Side-chain changes in an antibody Fv against a SAP domain-containing protein

Target, a SAP domain-containing protein from unclassified Candidatus Nanohaloarchaea (possibly one domain of it): MSLERIKELQQKLDIDDVGQKRYLMYRIFEEVLEEIHEEVPEPENRVKKLQEGNGYPYKLAQDFLTESSTMKKREKLDKMIDYLE

Starting Fv, with heavy and light chains each numbered sequentially: VH: DVQLQESGPSLVKPSQTLSLTCSVTGDVIEVRFLSWIRKFPGNRLEYMGFVSYKGNTFYNPSLKSRISITRDTSKNQYYLDLNSVTTEDTATYYCANGRLDYWGQGTLVTVSA VL: DIVLTQSPATLSVTPGNSVSLSCRASQSVQIFLHWYQQKSHESPRLLIKYASLLLSGIPSRFSGSGSGTDFTLSINSVETEDFGMYFCQQASGWLLTFGGGTKLEIK

Predicted starting complex, target first:
């Protein structure tokens, strides 16, 4: 999987159905997390980074998951994708 | 939509190598990590490890001297080899993607003399 | 290893009643905790990701809550199709671990 596929899915987020939009956002979120795992070969550090609040991609992941606004979730997802670039 | 299916022998003798194949069909992009999981009698699940799209591997430390997970991207097939098995390796073996949202049907492997 | 302890081991319920299943982690897994259902002779079916995200196609009577070390799967008004095994699983690192399971059975 490459960043290219993630960007293609990101472009499909302009859909009217809120439920389908939110589902696609979670789908993209999971693909971003898998890319981050590929680039972090020591997996035990992920929880530490989130606990310390200074692991930038994991902080964004927490912010995305806890955000209730569909518009704000989209903004946070976009920032996570930007991290991969 | 993607399908995963395990195949291989259902009976293996102690000290032999258990070898299984996971065949992936359909939307193969859904499998960036291919994981192996086994379920022992008594319903205990154990994560065995993965191989990634880029060829990186991770193995459960409890298995690391005995396990090998490999892939053949031209065939969309993934392989599990577990060396020097004992009766304690009797389990149902599953392959799954890295998110564990797509699973094979499982194959029971019995290790018995 | 991160140990996940599920309780109770067996839960007997009359259809129509509600239940809660517990999963406790030996150390914080934050929100990286997922729930599976496994019926006899089937592979595990993912129900909930990230503690509380209900997957598409899963009945709304299922819900999840918790973070850190304490997690709960709730089923409102259990239906006969819900009986089976339930497992929690943590994904806070590469070594994924599963709980020992809770068997949900008819009372």
């Amino acid at each position: 999987m490459s960043l290219e596929r993630i960007k293609e899915l990101q472009q499909k987020l302009d859909i009217d159905d809120v439920g389908q939009k939110r589902y696609l956002m979670y789908r993209i979120f999971e693909e971003v997390l898998e890319e981050i795992h590929e680039e972090v070969p020591e997996p035990e550090n992920r929880v530490k980074k989130l606990q310390e609040g200074n692991g930038y991609p994991y902080k964004l992941a927490q912010d995305f998951l806890t955000e209730s606004s569909t518009m704000k979730k989209r903004e946070k997802l976009d920032k996570m994708i930007d991290y991969l670039e | 939509d993607v399908q995963l299916q395990e195949s291989g022998p259902s009976l293996v003798k102690p000290s032999q190598t258990l070898s299984l194949t996971c065949s992936v069909t359909g939307d193969v992009i859904e499998v960036r990590f291919l994981s192996w999981i086994r379920k022992f009698p008594g319903n205990r699940l154990e994560y065995m490890g993965f191989v990634s799209y880029k060829g990186n591997t991770f193995y459960n430390p409890s298995l690391k001297s005995r396990i090998s997970i490999t892939r053949d991207t031209s065939k969309n097939q993934y392989y599990l080899d577990l060396n020097s098995v004992t009766t304690e390796d009797t389990a149902t073996y599953y392959c799954a993607n890295g998110r564990l949202d797509y699973w094979g049907q499982g194959t029971l492997v019995t290790v018995s003399a | 290893d991160i140990v996940l302890t599920q309780s109770p081991a067996t839960l007997s319920v009359t259809p129509g009643n509600s239940v809660s299943l517990s999963c406790r982690a030996s150390q914080s897994v934050q929100i990286f905790l997922h729930w599976y259902q496994q019926k006899s002779h089937e592979s595990p079916r993912l129900l909930i990701k990230y503690a509380s995200l209900l997957l598409s196609g899963i009945p709304s009577r299922f819900s999840g809550s918790g973070s850190g070390t304490d997690f709960t799967l709730s089923i409102n008004s259990v239906e006969t199709e819900d009986f089976g095994m339930y497992f929690c699983q943590q994904a806070s690192g590469w070594l994924l671990t599963f709980g020992g399971g809770t068997k949900l059975e008819i009372k």

All structures and binding effects described here were predicted by computation, and none was measured.

1. The first mutant combined heavy I29V, heavy S52N and light L55M. In the starting design, the first incumbent, heavy I29 lay against target M1 and R5, heavy S52 hydrogen-bonded to target E38, and light L55 grazed target Y23. The modelled interface deteriorated, and the changes were dropped. The mutant could not be placed reliably on the target, so its contacts offered no explanation, and no single change could be blamed.

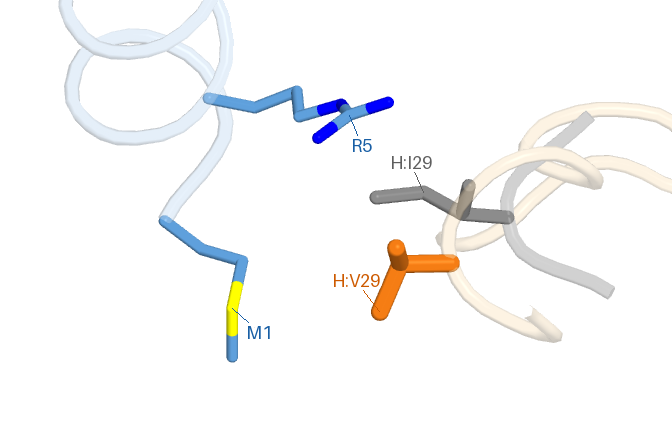
Heavy I29V near target M1 and R5, with the old side chain in gray, the new one in orange and target residues in blue. The close-ups each come from a single predicted structure, whose polar contacts are dashed; the discussion ignores those that don't recur across predictions.

2. Light S92I put a branched hydrophobic side chain in place of a CDR-L3 serine that touched target V47. The modelled interface was essentially unchanged, and the incumbent stayed. The isoleucine met target Q51 and light W94 gained contact with target R46, but light F32 and the backbone of light A91 lost their hold on that arginine. Gains and losses may have cancelled.

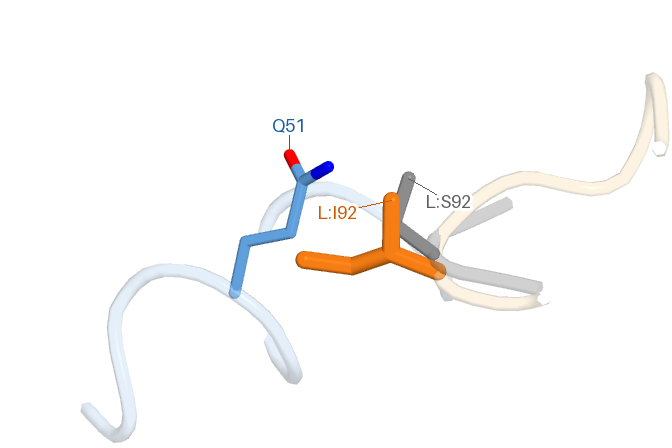
Light S92I beside target Q51, with the old binder superimposed on the new pose.

3. In CDR-L1, light Q30F replaced a glutamine resting on target L50 with an aromatic ring. This made little difference to the modelled interface, and the change was not kept. The phenylalanine also rested on L50 and found no further partner, which may be why its greater hydrophobicity brought no benefit here.

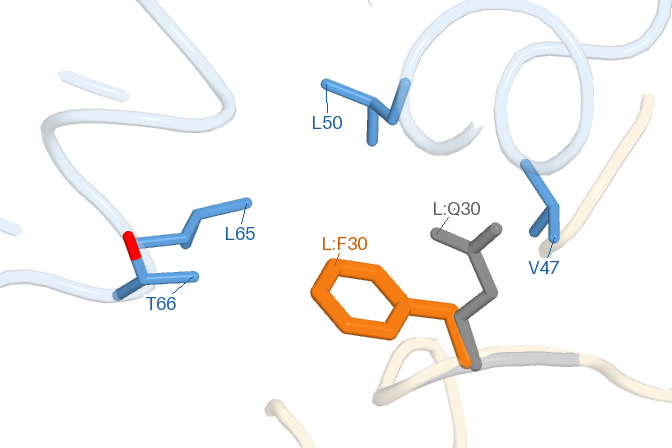
Light Q30F among target V47, L50, L65 and T66, with the old binder superimposed on the new pose.

4. Light K49E reversed the charge of a framework lysine that lay against target E30 and formed a salt bridge with it. The modelled interface deteriorated sharply, so the lysine was retained. No dependable binding geometry emerged for the mutant. The likely cause was that the change both removed the salt bridge and set one carboxylate against another, on a target helix already rich in glutamates.

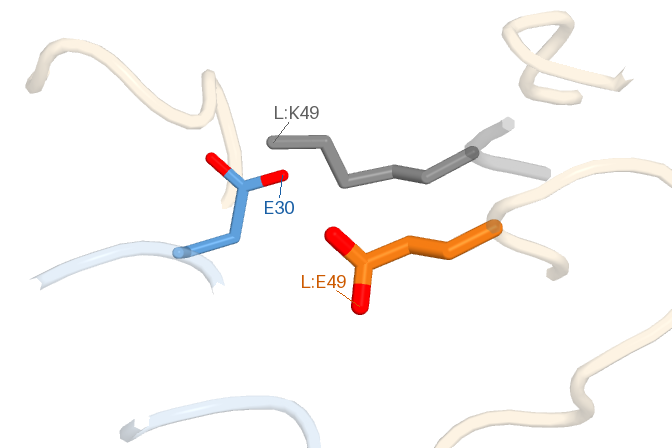
Light K49E beside target E30.

5. Heavy I29D introduced an acid into CDR-H1, where the isoleucine had contacted target M1 and R5. The modelled interface held about level, leaving the starting design as incumbent. The aspartate only brushed those residues, while heavy Y53 gained contact with target S2 and heavy K54 formed a salt bridge with target E35. Either the isoleucine's packing mattered little, or the new interactions made up for it.

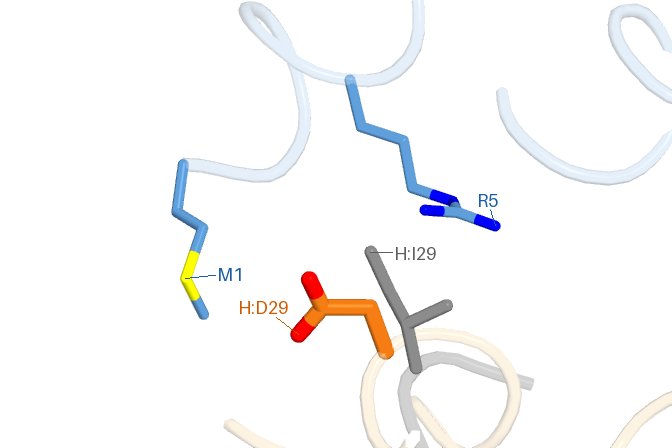
Heavy I29D near target M1 and R5.

6. The next mutant carried light Q30F, F32L and S92I together. In the incumbent, light Q30 touched target L50, light F32 touched target R46 and L50, and light S92 touched target V47. The modelled interface improved, and this mutant became the incumbent. Light F30 now spread across target L50, Q51, Q62, L65 and T66, light L32 met target L65, and light I92 covered target V47, L50 and Q51. Target Q51 also gained hydrogen bonds to light Q27 and the backbone of light S28, although the heavy chain gave up contacts with target R5, E30 and E38. Since Q30F and S92I had each been neutral alone, the gain may have been cooperative, with the smaller leucine letting both settle onto the hydrophobic patch. F32L was never tried alone, however, so its share remained unknown.

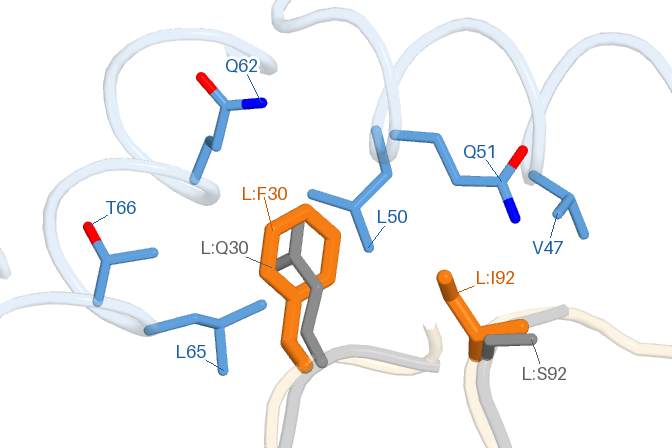
Light Q30F and S92I among target V47, L50, Q51, Q62, L65 and T66, with the old binder superimposed on the new pose.

7. Light I92Y exchanged the newly installed isoleucine, which covered target V47, L50 and Q51, for tyrosine. A large deterioration of the modelled interface followed, and the isoleucine stayed. The tyrosine reached only Q51, light F30 came away from target L50, and light Q27 and S28 lost their hydrogen bonds to Q51. The ring was probably too bulky for this site and displaced its neighbours, a cost that new contacts with target E38 and V47 did not repay.

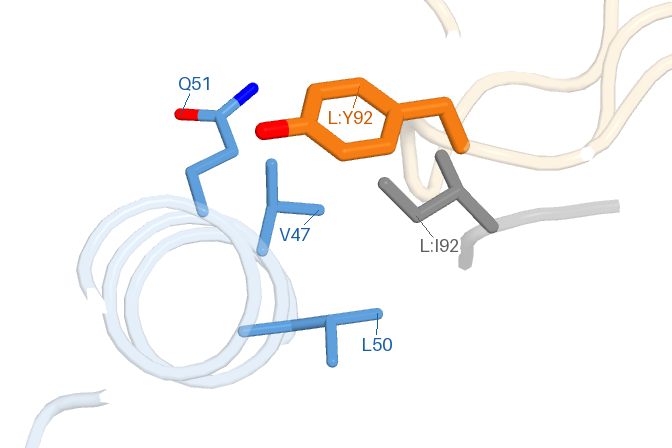
Light I92Y beside target V47, L50 and Q51.

8. In CDR-H2, heavy K54Y replaced a lysine that made only glancing contact with target E35 and E38. The modelled interface deteriorated, and the change was discarded. The tyrosine lay against E38 and hydrogen-bonded to it through the backbone, and heavy R99 gained salt bridges to target E30 and E31, but light F30 lost target L50. That loss, or the removal of a positive charge near the glutamates, may have outweighed the added contacts.

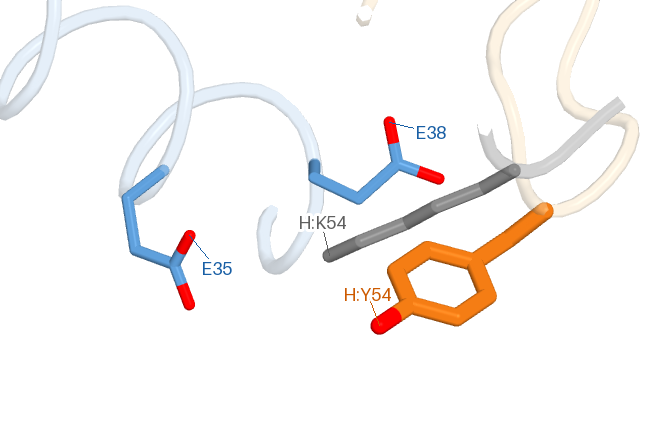
Heavy K54Y near target E35 and E38.

9. Light L53V shortened a CDR-L2 leucine that leaned on target Y26. With valine there, the modelled interface deteriorated, and the incumbent stood. The new side chain touched target Y23 instead, while the heavy chain picked up contacts with target R5 and E38. Valine, which branches close to the backbone, probably lacked the reach to cover Y26.

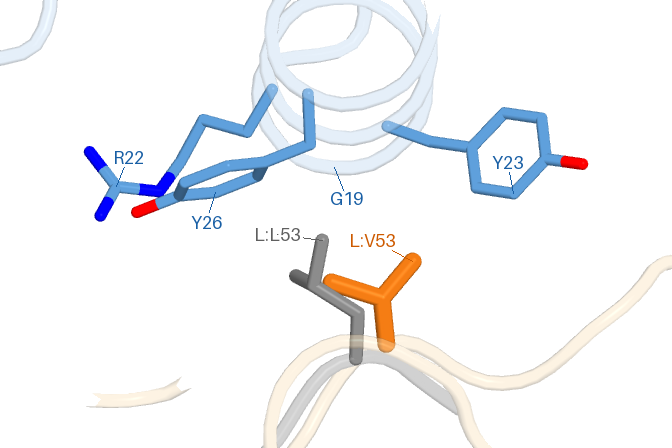
Light L53V among target G19, R22, Y23 and Y26.

10. Heavy Y53I substituted an aliphatic side chain for a CDR-H2 tyrosine that contacted target M1 and hydrogen-bonded to target E35. The result was a deterioration of the modelled interface, so the tyrosine was kept. The isoleucine made neither contact and merely skimmed target E38. The position appeared to need the ring's length, its hydroxyl group, or both.

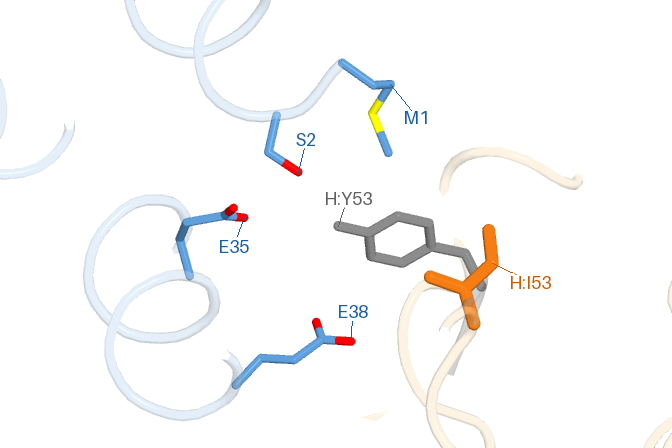
Heavy Y53I near target M1, S2, E35 and E38.

11. Light L32F, I92Y and W94F were made together. Beforehand, light L32 touched target L65, light I92 covered target V47, L50 and Q51, and light W94 lay on target P43 and R46. The modelled interface deteriorated, and none of the changes was carried forward. Light F32 reached target L50 and L65, light Y92 held only target Q51, and light F94 met target P43 and E44. As in mutant 7, light F30 left L50 and the hydrogen bonds to Q51 disappeared. The repeated pattern pointed to the tyrosine, although the damage was smaller in this combination.

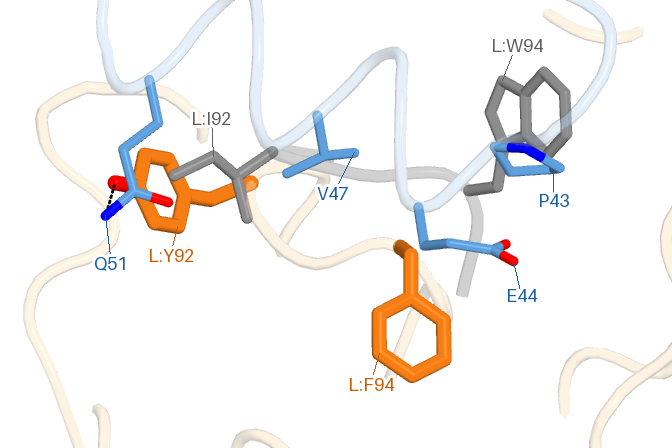
Light W94F and I92Y near target P43, E44, V47 and Q51, with the old binder superimposed on the new pose.

12. Light I31V trimmed one carbon from a CDR-L1 residue that touched target Y26 and L65. The modelled interface improved, and the valine passed into the incumbent. It kept the contact with Y26 and gave up L65, while heavy R99 gained a salt bridge to target E31. The smaller side chain may have eased crowding, but the contacts did not clearly explain the gain.

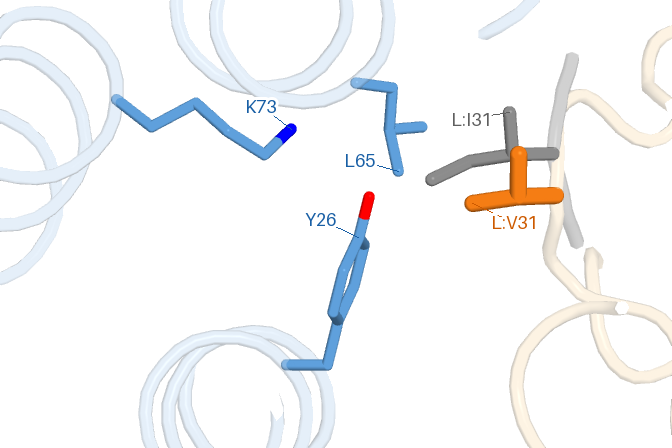
Light I31V near target Y26, L65 and K73.

13. Heavy G98R added a long, positively charged side chain to CDR-H3, at a glycine with no consistent target contact. This improved the modelled interface and gave a new incumbent. The arginine formed a salt bridge with target E34, and neighbouring heavy R99 gained one with target E30, while heavy R32 lost its bridge to target E35. The likely benefit was that a previously unused position now complemented the acidic face of the helix.

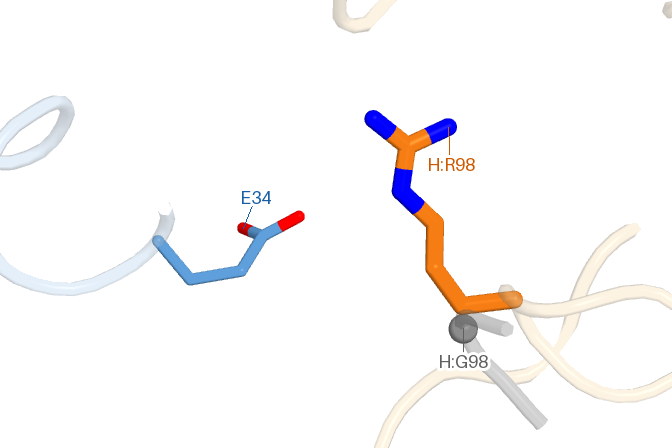
Heavy G98R beside target E34.

14. In CDR-L3, light W94D replaced the tryptophan lying on target P43 and R46 with a small acid. The modelled interface improved, and the mutant took over as incumbent. The aspartate formed a salt bridge with R46, while heavy R99 lost its bridge to target E31. Pairing with the charge of R46 was apparently worth more than covering it with a large ring.

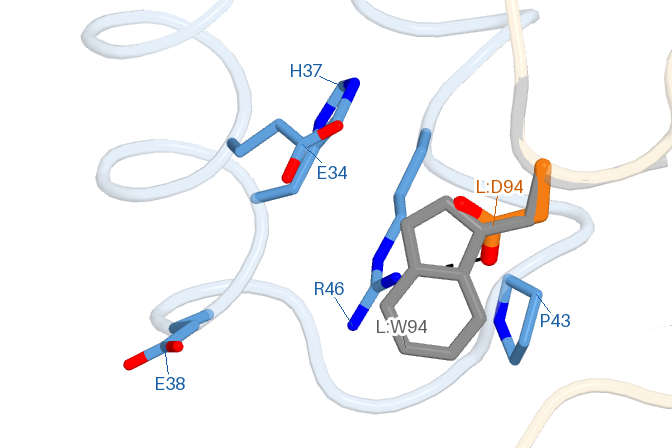
Light W94D among target E34, H37, E38, P43 and R46.

15. Light L53F enlarged the CDR-L2 leucine, which by now contacted target R22, Y23 and Y26. No appreciable change in the modelled interface resulted, and the leucine remained. The phenylalanine touched the same residues. Elsewhere, heavy R99 gained a salt bridge to target E34 and heavy E30 lost one to target R27. Together with mutant 9, this suggested that the position needed enough length to reach Y26 and gained nothing from further bulk.

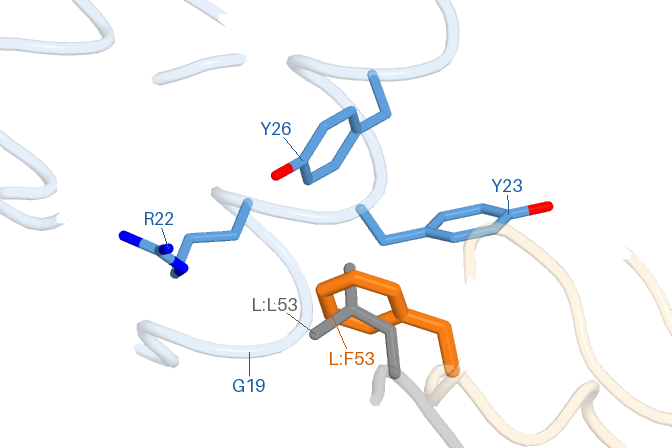
Light L53F among target G19, R22, Y23 and Y26.

16. Light Y50R placed an arginine in CDR-L2, where the tyrosine nestled against target Y23, Y26 and E30 and hydrogen-bonded to that glutamate. The modelled interface deteriorated severely, and the incumbent was retained. The arginine formed a salt bridge with target E30 and still touched target Y26, but both it and light K49 lost target Y23, and light L53 lost target R22 and Y26. The tyrosine ring probably organized the surrounding packing in a way that a flexible, charged side chain could not.

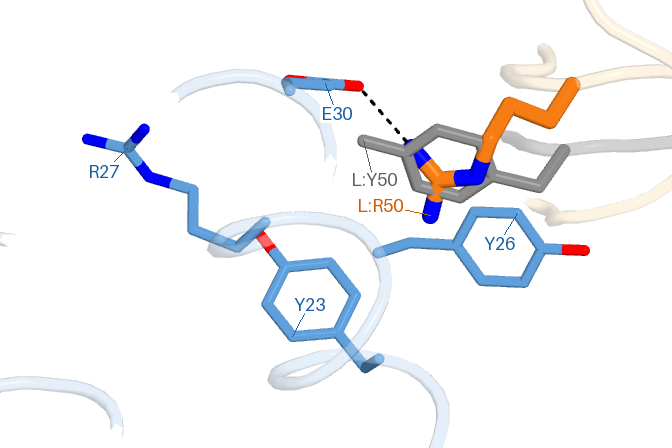
Light Y50R among target Y23, Y26, R27 and E30.

The best design overall was mutant 14, which carried heavy G98R and light Q30F, I31V, F32L, S92I and W94D. Its modelled interface was greatly improved over that of the starting design and was predicted with confidence.

Final sequence: VH: DVQLQESGPSLVKPSQTLSLTCSVTGDVIEVRFLSWIRKFPGNRLEYMGFVSYKGNTFYNPSLKSRISITRDTSKNQYYLDLNSVTTEDTATYYCANRRLDYWGQGTLVTVSA VL: DIVLTQSPATLSVTPGNSVSLSCRASQSVFVLLHWYQQKSHESPRLLIKYASLLLSGIPSRFSGSGSGTDFTLSINSVETEDFGMYFCQQAIGDLLTFGGGTKLEIK

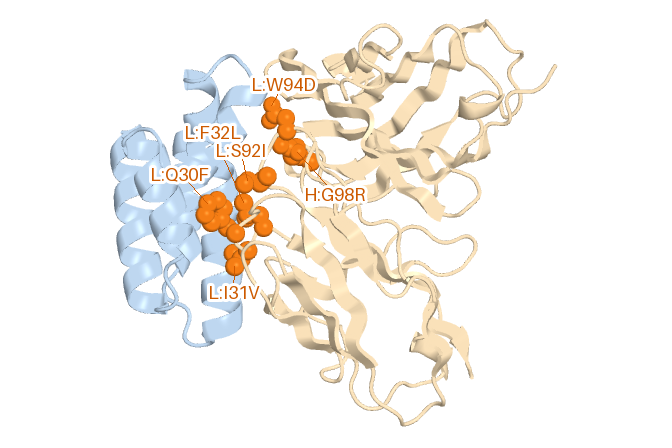
The whole final complex, with the target in pale blue, the binder in pale orange and the side chains that differ from the start as orange spheres.

The predictions favored a binder that met the target's nonpolar surfaces with side chains of fitting size. On the patch around target V47, L50 and L65, this meant light F30, L32 and I92 as a set, with light Q27 and the backbone of light S28 hydrogen-bonding to target Q51. Around target Y23 and Y26, it meant a tyrosine at light 50, a hydrophobic residue with at least leucine's reach at light 53, and the compact valine at light 31.

On the charged surfaces, the predictions favored complementary partners: an arginine at heavy 98 for target E34, a lysine at heavy 54 near target E38, a hydrogen-bonding tyrosine at heavy 53 for target E35, and an aspartate at light 94 for target R46. They weighed most heavily against glutamate at light 49, tyrosine at light 92 and arginine at light 50, and also against valine at light 53, isoleucine at heavy 53 and tyrosine at heavy 54. Trading an aromatic ring for a salt bridge was favored at light 94, where the neighbouring packing survived, and disfavored at light 50, where it did not.